# Fitting a nanobody to the terminal tryptophan of TusB

A tryptophan ends the chain of the target, the sulfurtransferase complex subunit TusB from Saccharospirillum, and offers its broad ring to a designed nanobody. All structures here are predicted, and every verdict on binding is computed from them rather than measured.

Target sequence: MAFLTLTQPPTPRQLALFHVWLTSEDRLLLREDARVMIWQPNPTEAQGYIRESDAQALGGERHPDWALINDADWVEMTQQQHPVVTW

Starting nanobody: QVQLQESGGGLVQAGGSLRLSCAASGSTSGINSMGWYRQAPGKQRELVAVIVAGRAVYADSVKGRFTISRDNAKNTVYLQMDSLRPEDTAVYYCNAGLRGSGGAEYWGQGTQVTVSS

Here is the predicted structure of the unmutated complex.
Amino acid sequence: MAFLTLTQPPTPRQLALFHVWLTSEDRLLLREDARVMIWQPNPTEAQGYIRESDAQALGGERHPDWALINDADWVEMTQQQHPVVTW
Amino acid sequence: QVQLQESGGGLVQAGGSLRLSCAASGSTSGINSMGWYRQAPGKQRELVAVIVAGRAVYADSVKGRFTISRDNAKNTVYLQMDSLRPEDTAVYYCNAGLRGSGGAEYWGQGTQVTVSS
Repeated sequence: MAFLTLTQPPTPRQLALFHVWLTSEDRLLLREDARVMIWQPNPTEAQGYIRESDAQALGGERHPDWALINDADWVEMTQQQHPVVTW
Repeated sequence: QVQLQESGGGLVQAGGSLRLSCAASGSTSGINSMGWYRQAPGKQRELVAVIVAGRAVYADSVKGRFTISRDNAKNTVYLQMDSLRPEDTAVYYCNAGLRGSGGAEYWGQGTQVTVSS
């Protein structure tokens, strides 16, 4: 299971890559500039997440494809042995 | 800037094998992905194989016949192509994608692979 942190909205080519590289068992976390994606459906097969603090700072409204995680969940996910990638 | 240099292309008979190499040089520390695309005459460029963080994925048409690998110490990606078929004939391009940077990516100039029947 891959854990991908996305820091900017993906380009069309990056999204095409994510379609083949990510699976429904992988996780996608929105950080930094990528947080703007929370108002639209998750464009990937991966399980979508945003940190509770980031969602609150953005006004609380988000598309249901993006689940909230707290800091403890985030630490646990990054400690699991699977590729951890920041993009 | 990153420069990509491909090698290993050529002419081979169907059923044969070739090994492509792509060496990355320059500012390589930010490379997240390396992979191979190919373009046959009159067709759009298509993904062949890509590797990110040790996970490789392949186009269905090459799965089981092609193997991508990466030597991080040399910043080099390889494509081992076995059981080659005439439909594998194309220009093969190395690609590297960078983290951050607005989705910056780099391409090699391409190497011709020709598979004769």

Numbering runs sequentially along each chain, without an antibody scheme. Each trial edits the working design, meaning the best nanobody so far, and is compared with it.

## The terminal strand and its surroundings

Binder Asn32 and Ser33 in CDR1 rest against that tryptophan, target Trp87, and Asn32 hydrogen-bonds to the backbone of target Thr86. Does Asn32Ser/Ser33Gly weaken binding?

Result: Yes, predicted binding falls sharply. The variant has no reliable placement on the target, perhaps because the smaller residues cover too little of the ring.

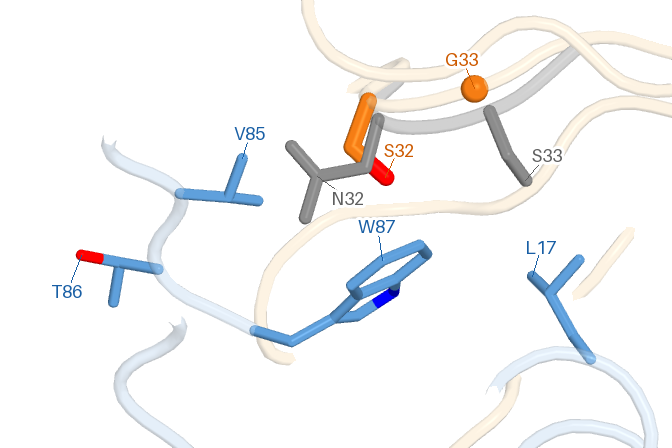
Asn32Ser/Ser33Gly is overlaid on the earlier pose near target Leu17, Val85, Thr86 and Trp87, with old side chains gray, new ones orange and target residues blue. Only one of the repeated predictions is pictured each time, with dashes for its possible hydrogen bonds; only those that persist from model to model count as bonds in the text.

Binder Arg55 in CDR2 lies against target Trp21, hydrogen-bonds with it and forms a salt bridge with target Asp26. Gly97 in CDR3 has no steady partner. Is Arg55Lys/Gly97Glu likely to improve, impair or maintain binding?

Result: It likely impairs binding severely. No dependable pose emerges. Lysine keeps the positive charge, so the new glutamate is the likelier culprit, though this trial cannot separate them.

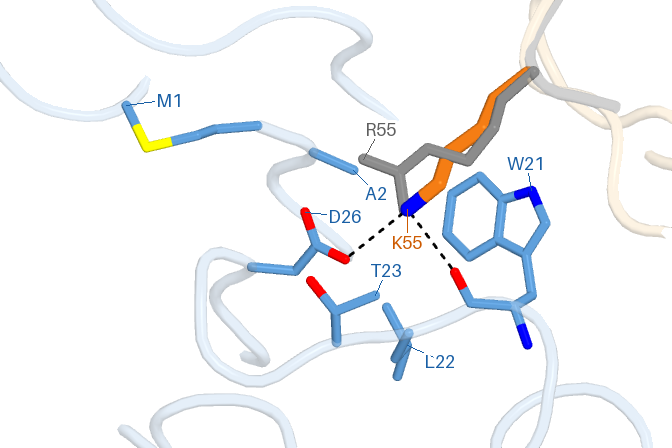
Arg55Lys is shown with target Trp21, Asp26 and their neighbors.

Binder Ser33 touches target Trp87, while Val57 in CDR2 meets target Val20 and Trp21. Which way does Ser33Ala/Val57Gly shift affinity?

Result: Upward; predicted affinity rises, and both edits enter the working design. Ala33 keeps the tryptophan contact. Gly57 nearly lets go, but binder Leu47 now reaches target Leu17, and binder Val50 reaches target Trp21. Removing the valine may let the helix settle closer, and alanine may suit the ring better than polar serine.

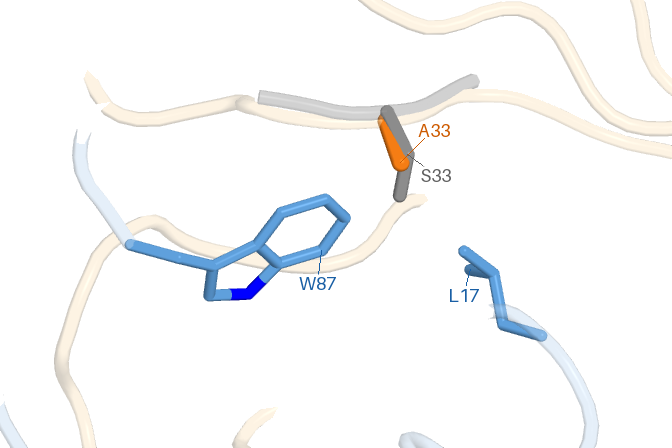
Ser33Ala is shown beside target Leu17 and Trp87.

## The helix arginine and the proline edge

In CDR3, binder Gly100 grazes target Gln8 and Trp87, and binder Glu105 lies along target Arg13 in a salt bridge. How does Gly100Arg/Glu105Asp compare with the working design?

Result: It probably matches it and is not kept. Arg100 touches target Thr7 and pairs with target Glu32, while the shorter Asp105 retains only the salt bridge. Gain and loss may cancel.

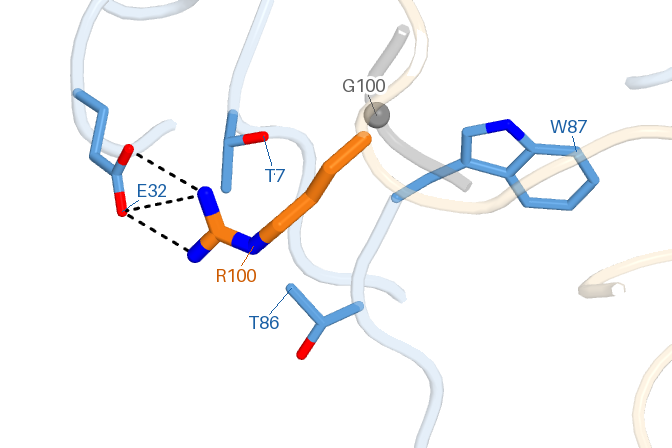
Gly100Arg appears with target Thr7, Glu32, Thr86 and Trp87.

Binder Ala33 sits on target Trp87, and Ala53 in CDR2 on target Pro83. Does Ala33Asp/Ala53Pro strengthen or weaken the complex?

Result: It weakens the modelled complex greatly. Asp33 pairs with target Arg13 and touches target Leu17 and Trp87, and binder Asn95 gains a hydrogen bond to that arginine. However, Pro53 only skims target Val85, and binder Leu47 loses target Leu17. Placing a charge among nonpolar groups may cost more than the new bonds repay.

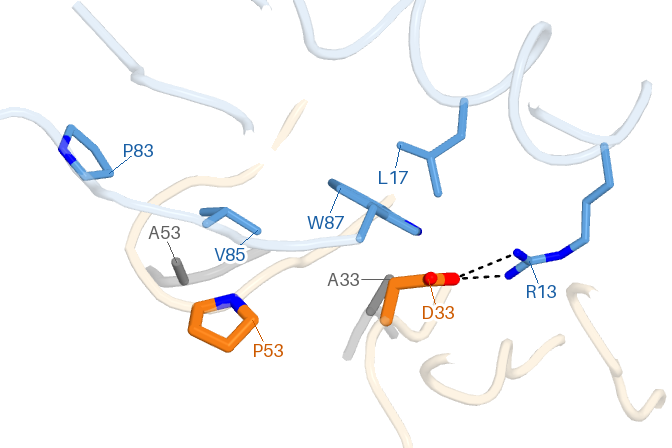
Ala33Asp/Ala53Pro is drawn with target Arg13, Leu17, Pro83, Val85 and Trp87.

Binder Ala53 contacts target Pro83, while Arg99 in CDR3 just brushes target Thr86. Does Ala53Ser/Arg99Tyr weaken binding?

Result: No, predicted binding looks unaffected, and the working design stays. Ser53 holds the proline contact, and Tyr99 spreads over target Gln14, Leu17 and Trp87. Binder Glu105 stops packing against target Arg13, which may offset that gain.

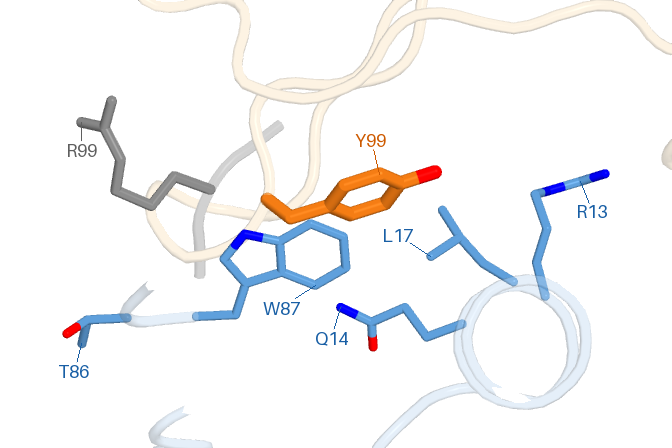
Arg99Tyr is shown among target Arg13, Gln14, Leu17, Thr86 and Trp87.

Binder Ala53 again starts against target Pro83, and Leu98 in CDR3 lightly touches target Trp87. Should Ala53Asp/Leu98Gly improve, impair or maintain binding?

Result: It is expected to impair binding. Asp53 reaches target Pro83 and Val85, and Gly98 has no stable contact. A carboxylate probably suits this nonpolar edge poorly, and glycine may loosen CDR3.

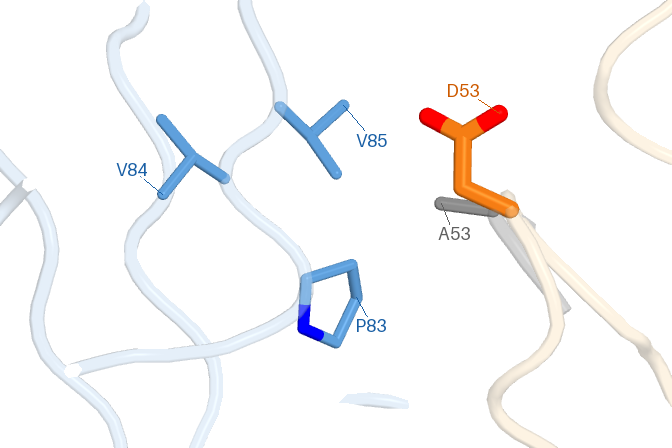
Ala53Asp appears beside target Pro83, Val84 and Val85.

## The nonpolar center and its flanks

Binder Asn32 leans on target Trp87, and Val52 in CDR2 nestles among target Trp21, Val85 and Trp87. In which direction does Asn32Leu/Val52Ile move affinity?

Result: Upward; computed affinity rises, and both edits are carried forward. Leu32 covers target Val85 and Trp87, Ile52 keeps the valine's partners, and the backbone of binder Leu98 gains a hydrogen bond to target Trp87. Together, the two side chains plausibly fill this hydrophobic patch more completely.

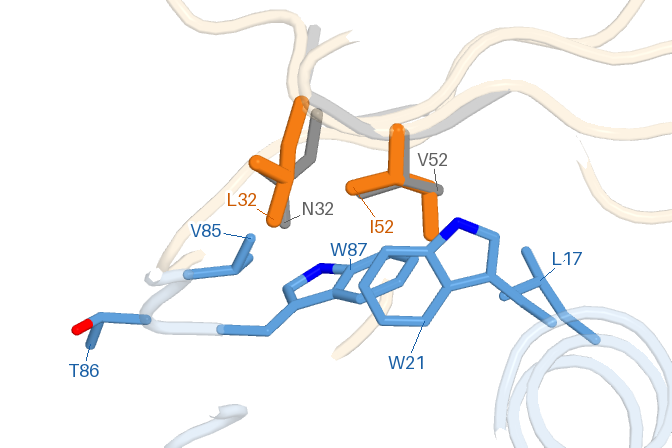
Asn32Leu/Val52Ile is shown with target Leu17, Trp21, Val85, Thr86 and Trp87.

Binder Tyr58 and Ala59 in CDR2 scarcely reach target Val20. How does Tyr58Phe/Ala59Lys fare against the working design?

Result: It probably performs about equally and is set aside. Both new residues remain marginal to target Val20, suggesting that these side chains contribute little to the interface.

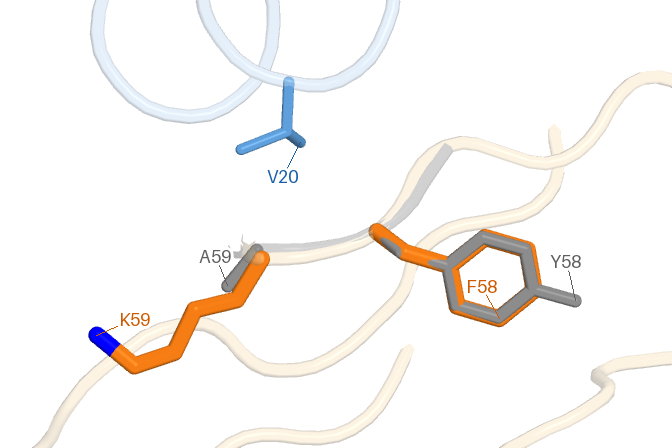
Tyr58Phe/Ala59Lys is drawn near target Val20.

Binder Ala53 meets target Pro83, and binder Glu105 pairs with target Arg13. Does Ala53Val/Glu105Arg make the complex stronger or weaker?

Result: Much weaker, by prediction. The pose shifts, with Val53 touching target Pro83 and Val85, and Arg105 only grazing target Leu17 and Trp87. The salt bridge disappears, as do the hydrogen bond from binder Leu98 and the contact of binder Arg55 with target Pro83. Repulsion between Arg105 and target Arg13 is a plausible cause, though the bulkier valine may contribute.

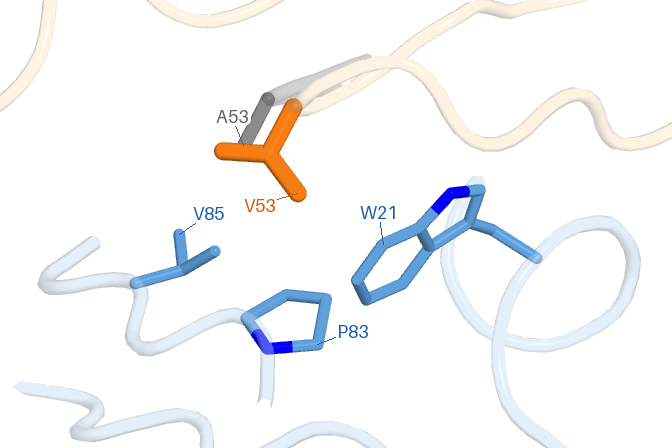
Ala53Val appears with target Trp21, Pro83 and Val85.

## Where CDR2 meets target Trp21 and Asp26

Binder Ile52 contacts target Trp21, Val85 and Trp87. Binder Arg55 bonds to target Trp21 and Asp26 and rests on target Pro83. Does Ile52Phe/Arg55Gln weaken binding?

Result: Yes, the predicted loss is large. No trustworthy pose is available to explain it. Phenylalanine may be too bulky here, and neutral glutamine cannot form the salt bridge.

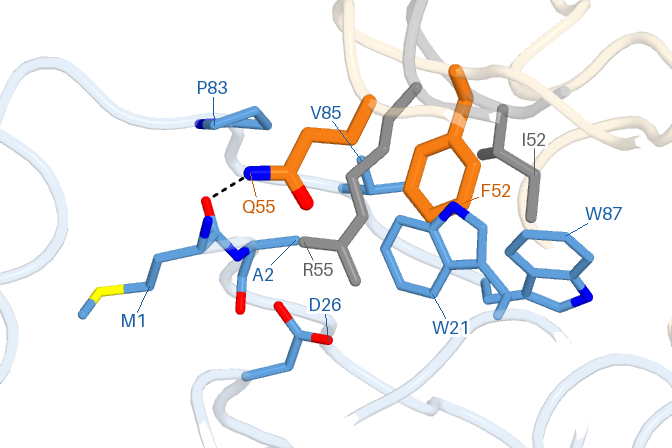
Ile52Phe/Arg55Gln is shown with target residues including Trp21, Asp26, Val85 and Trp87.

The same binder pair, Ile52 and Arg55, spans the target's nonpolar center and Asp26. Would Ile52Lys/Arg55Tyr improve, impair or maintain binding?

Result: It likely impairs binding greatly. The nanobody again finds no convincing position. The edits presumably put a charge on a hydrophobic surface while removing one that has an acidic partner.

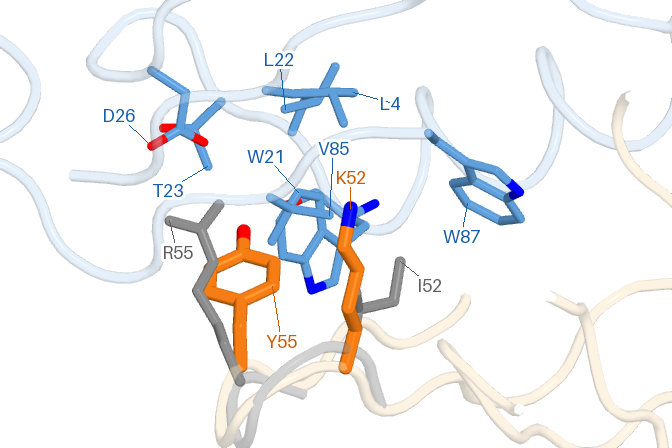
Ile52Lys/Arg55Tyr is overlaid on the earlier pose near target Trp21, Asp26, Val85 and Trp87.

Binder Arg55 engages target Trp21, Asp26 and Pro83, whereas its neighbor Ala56 only brushes that tryptophan. Which way does Arg55Val/Ala56Met shift affinity?

Result: Downward; predicted affinity drops steeply. Val55 still touches target Trp21 and Pro83 and keeps the hydrogen bond made by its own backbone, but the side-chain hydrogen bond and salt bridge vanish. Met56 stays peripheral, so those lost polar bonds are the likeliest explanation.

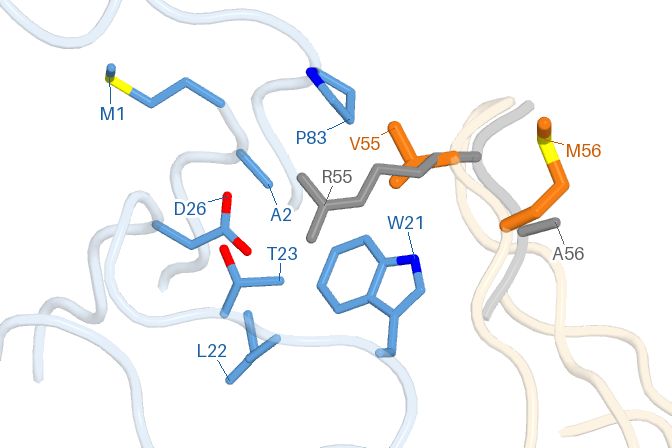
Arg55Val/Ala56Met is drawn with target Trp21, Asp26, Pro83 and nearby residues.

Binder Arg55 pairs with target Asp26, and Gly102 in CDR3 makes a backbone hydrogen bond to target Gln8. How does Arg55Lys/Gly102Phe compare with the working design?

Result: It probably matches it and is not adopted. Lys55 preserves the salt bridge and hydrogen bonds and also touches target Ala2. Phe102 trades its hydrogen bond for packing against target Gln8, while binder Tyr37 and Ala53 lose target Arg13 and Pro83, respectively. Either long, positive side chain seems workable at position 55.

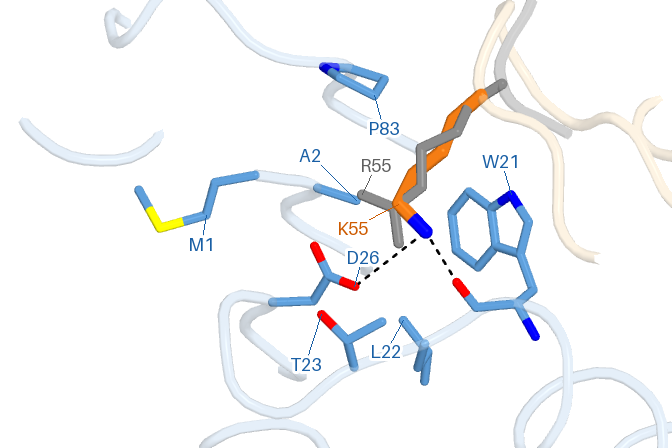
Arg55Lys appears with target residues including Ala2, Trp21, Asp26 and Pro83.

## The binder loops around target Trp87

Binder Ala33 and Ala53 present methyl groups to target Trp87 and Pro83, respectively. Does Ala33Val/Ala53Met strengthen or weaken the complex?

Result: It weakens the predicted complex. Both contacts persist, and Met53 adds target Val85, but binder Tyr37 loses target Arg13 and binder Leu98 loses its hydrogen bond. The extra bulk may hold neighboring surfaces apart.

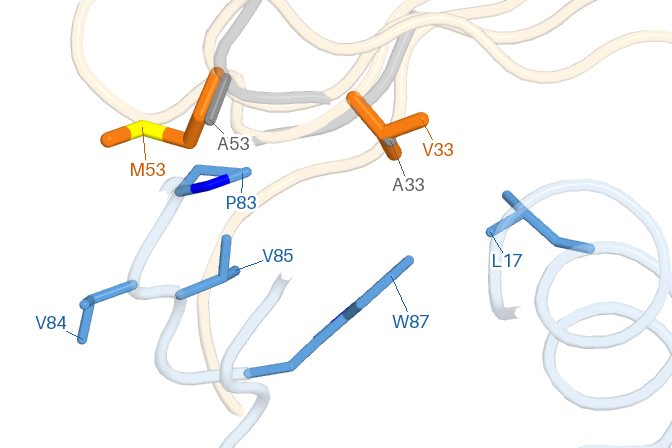
Ala33Val/Ala53Met is shown with target Leu17, Pro83, Val84, Val85 and Trp87.

In CDR3, binder Gly97 hardly touches target Trp87, and binder Gly103 skims target Gln14. Does Gly97Ile/Gly103Tyr weaken binding?

Result: No, it strengthens predicted binding, and both edits are kept. Ile97 and Tyr103 press against target Trp87, and the tyrosine also hydrogen-bonds to that residue's backbone and touches target Gln8. Enclosing the ring appears to outweigh the losses: binder Leu32 leaves target Val85, binder Tyr37 leaves target Arg13, and binder Leu98 gives up its hydrogen bond.

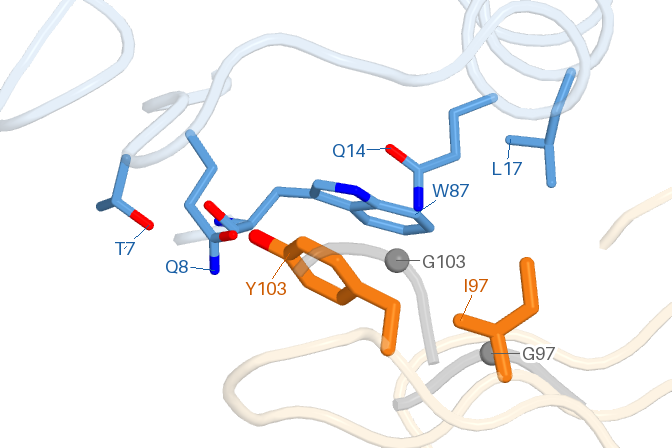
Gly97Ile/Gly103Tyr is drawn with target Thr7, Gln8, Gln14, Leu17 and Trp87.

## The whole interface

The best design overall carries Asn32Leu/Ser33Ala/Val52Ile/Val57Gly/Gly97Ile/Gly103Tyr. It is predicted to bind far better than the starting nanobody, with a confidently modelled interface.

Final sequence: QVQLQESGGGLVQAGGSLRLSCAASGSTSGILAMGWYRQAPGKQRELVAVIIAGRAGYADSVKGRFTISRDNAKNTVYLQMDSLRPEDTAVYYCNAILRGSGYAEYWGQGTQVTVSS

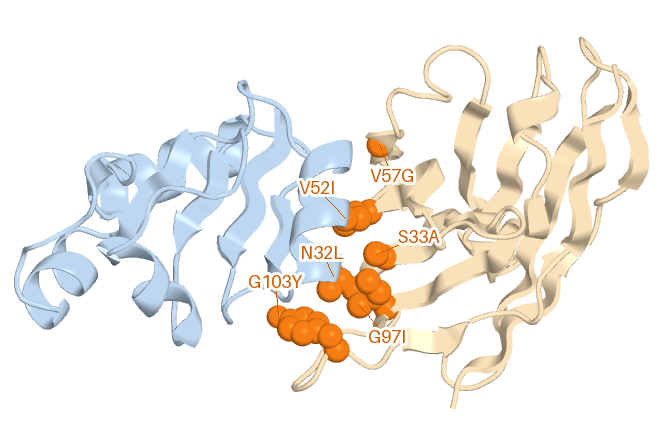
The final complex shows the target in pale blue and the binder in pale orange, with side chains that differ from the start as orange spheres.

What does this target want from a binder? The predictions favor hydrophobic cover for target Trp87, supplied by binder Leu32, Ala33, Ile52 and Ile97, with Tyr103 adding both a ring and a hydrogen bond. Along the target helix, they favor nonpolar contact from binder Leu47 and Val50, with glycine accepted at 57. Because the edits come in pairs, individual contributions remain inferences.

They also favor complementary charges on either side: arginine or lysine at binder position 55 for target Asp26, and glutamate or aspartate at 105 for target Arg13, which binder Trp107 also contacts. Small residues fare best at binder positions 33 (alanine) and 53 (alanine or serine).

The predictions argue against removing the charge at binder position 55, reversing it at 105, or shrinking 32 and 33 together. Designs with acids at 33, 53 or 97, or with phenylalanine or lysine at 52, are likewise predicted to bind less well.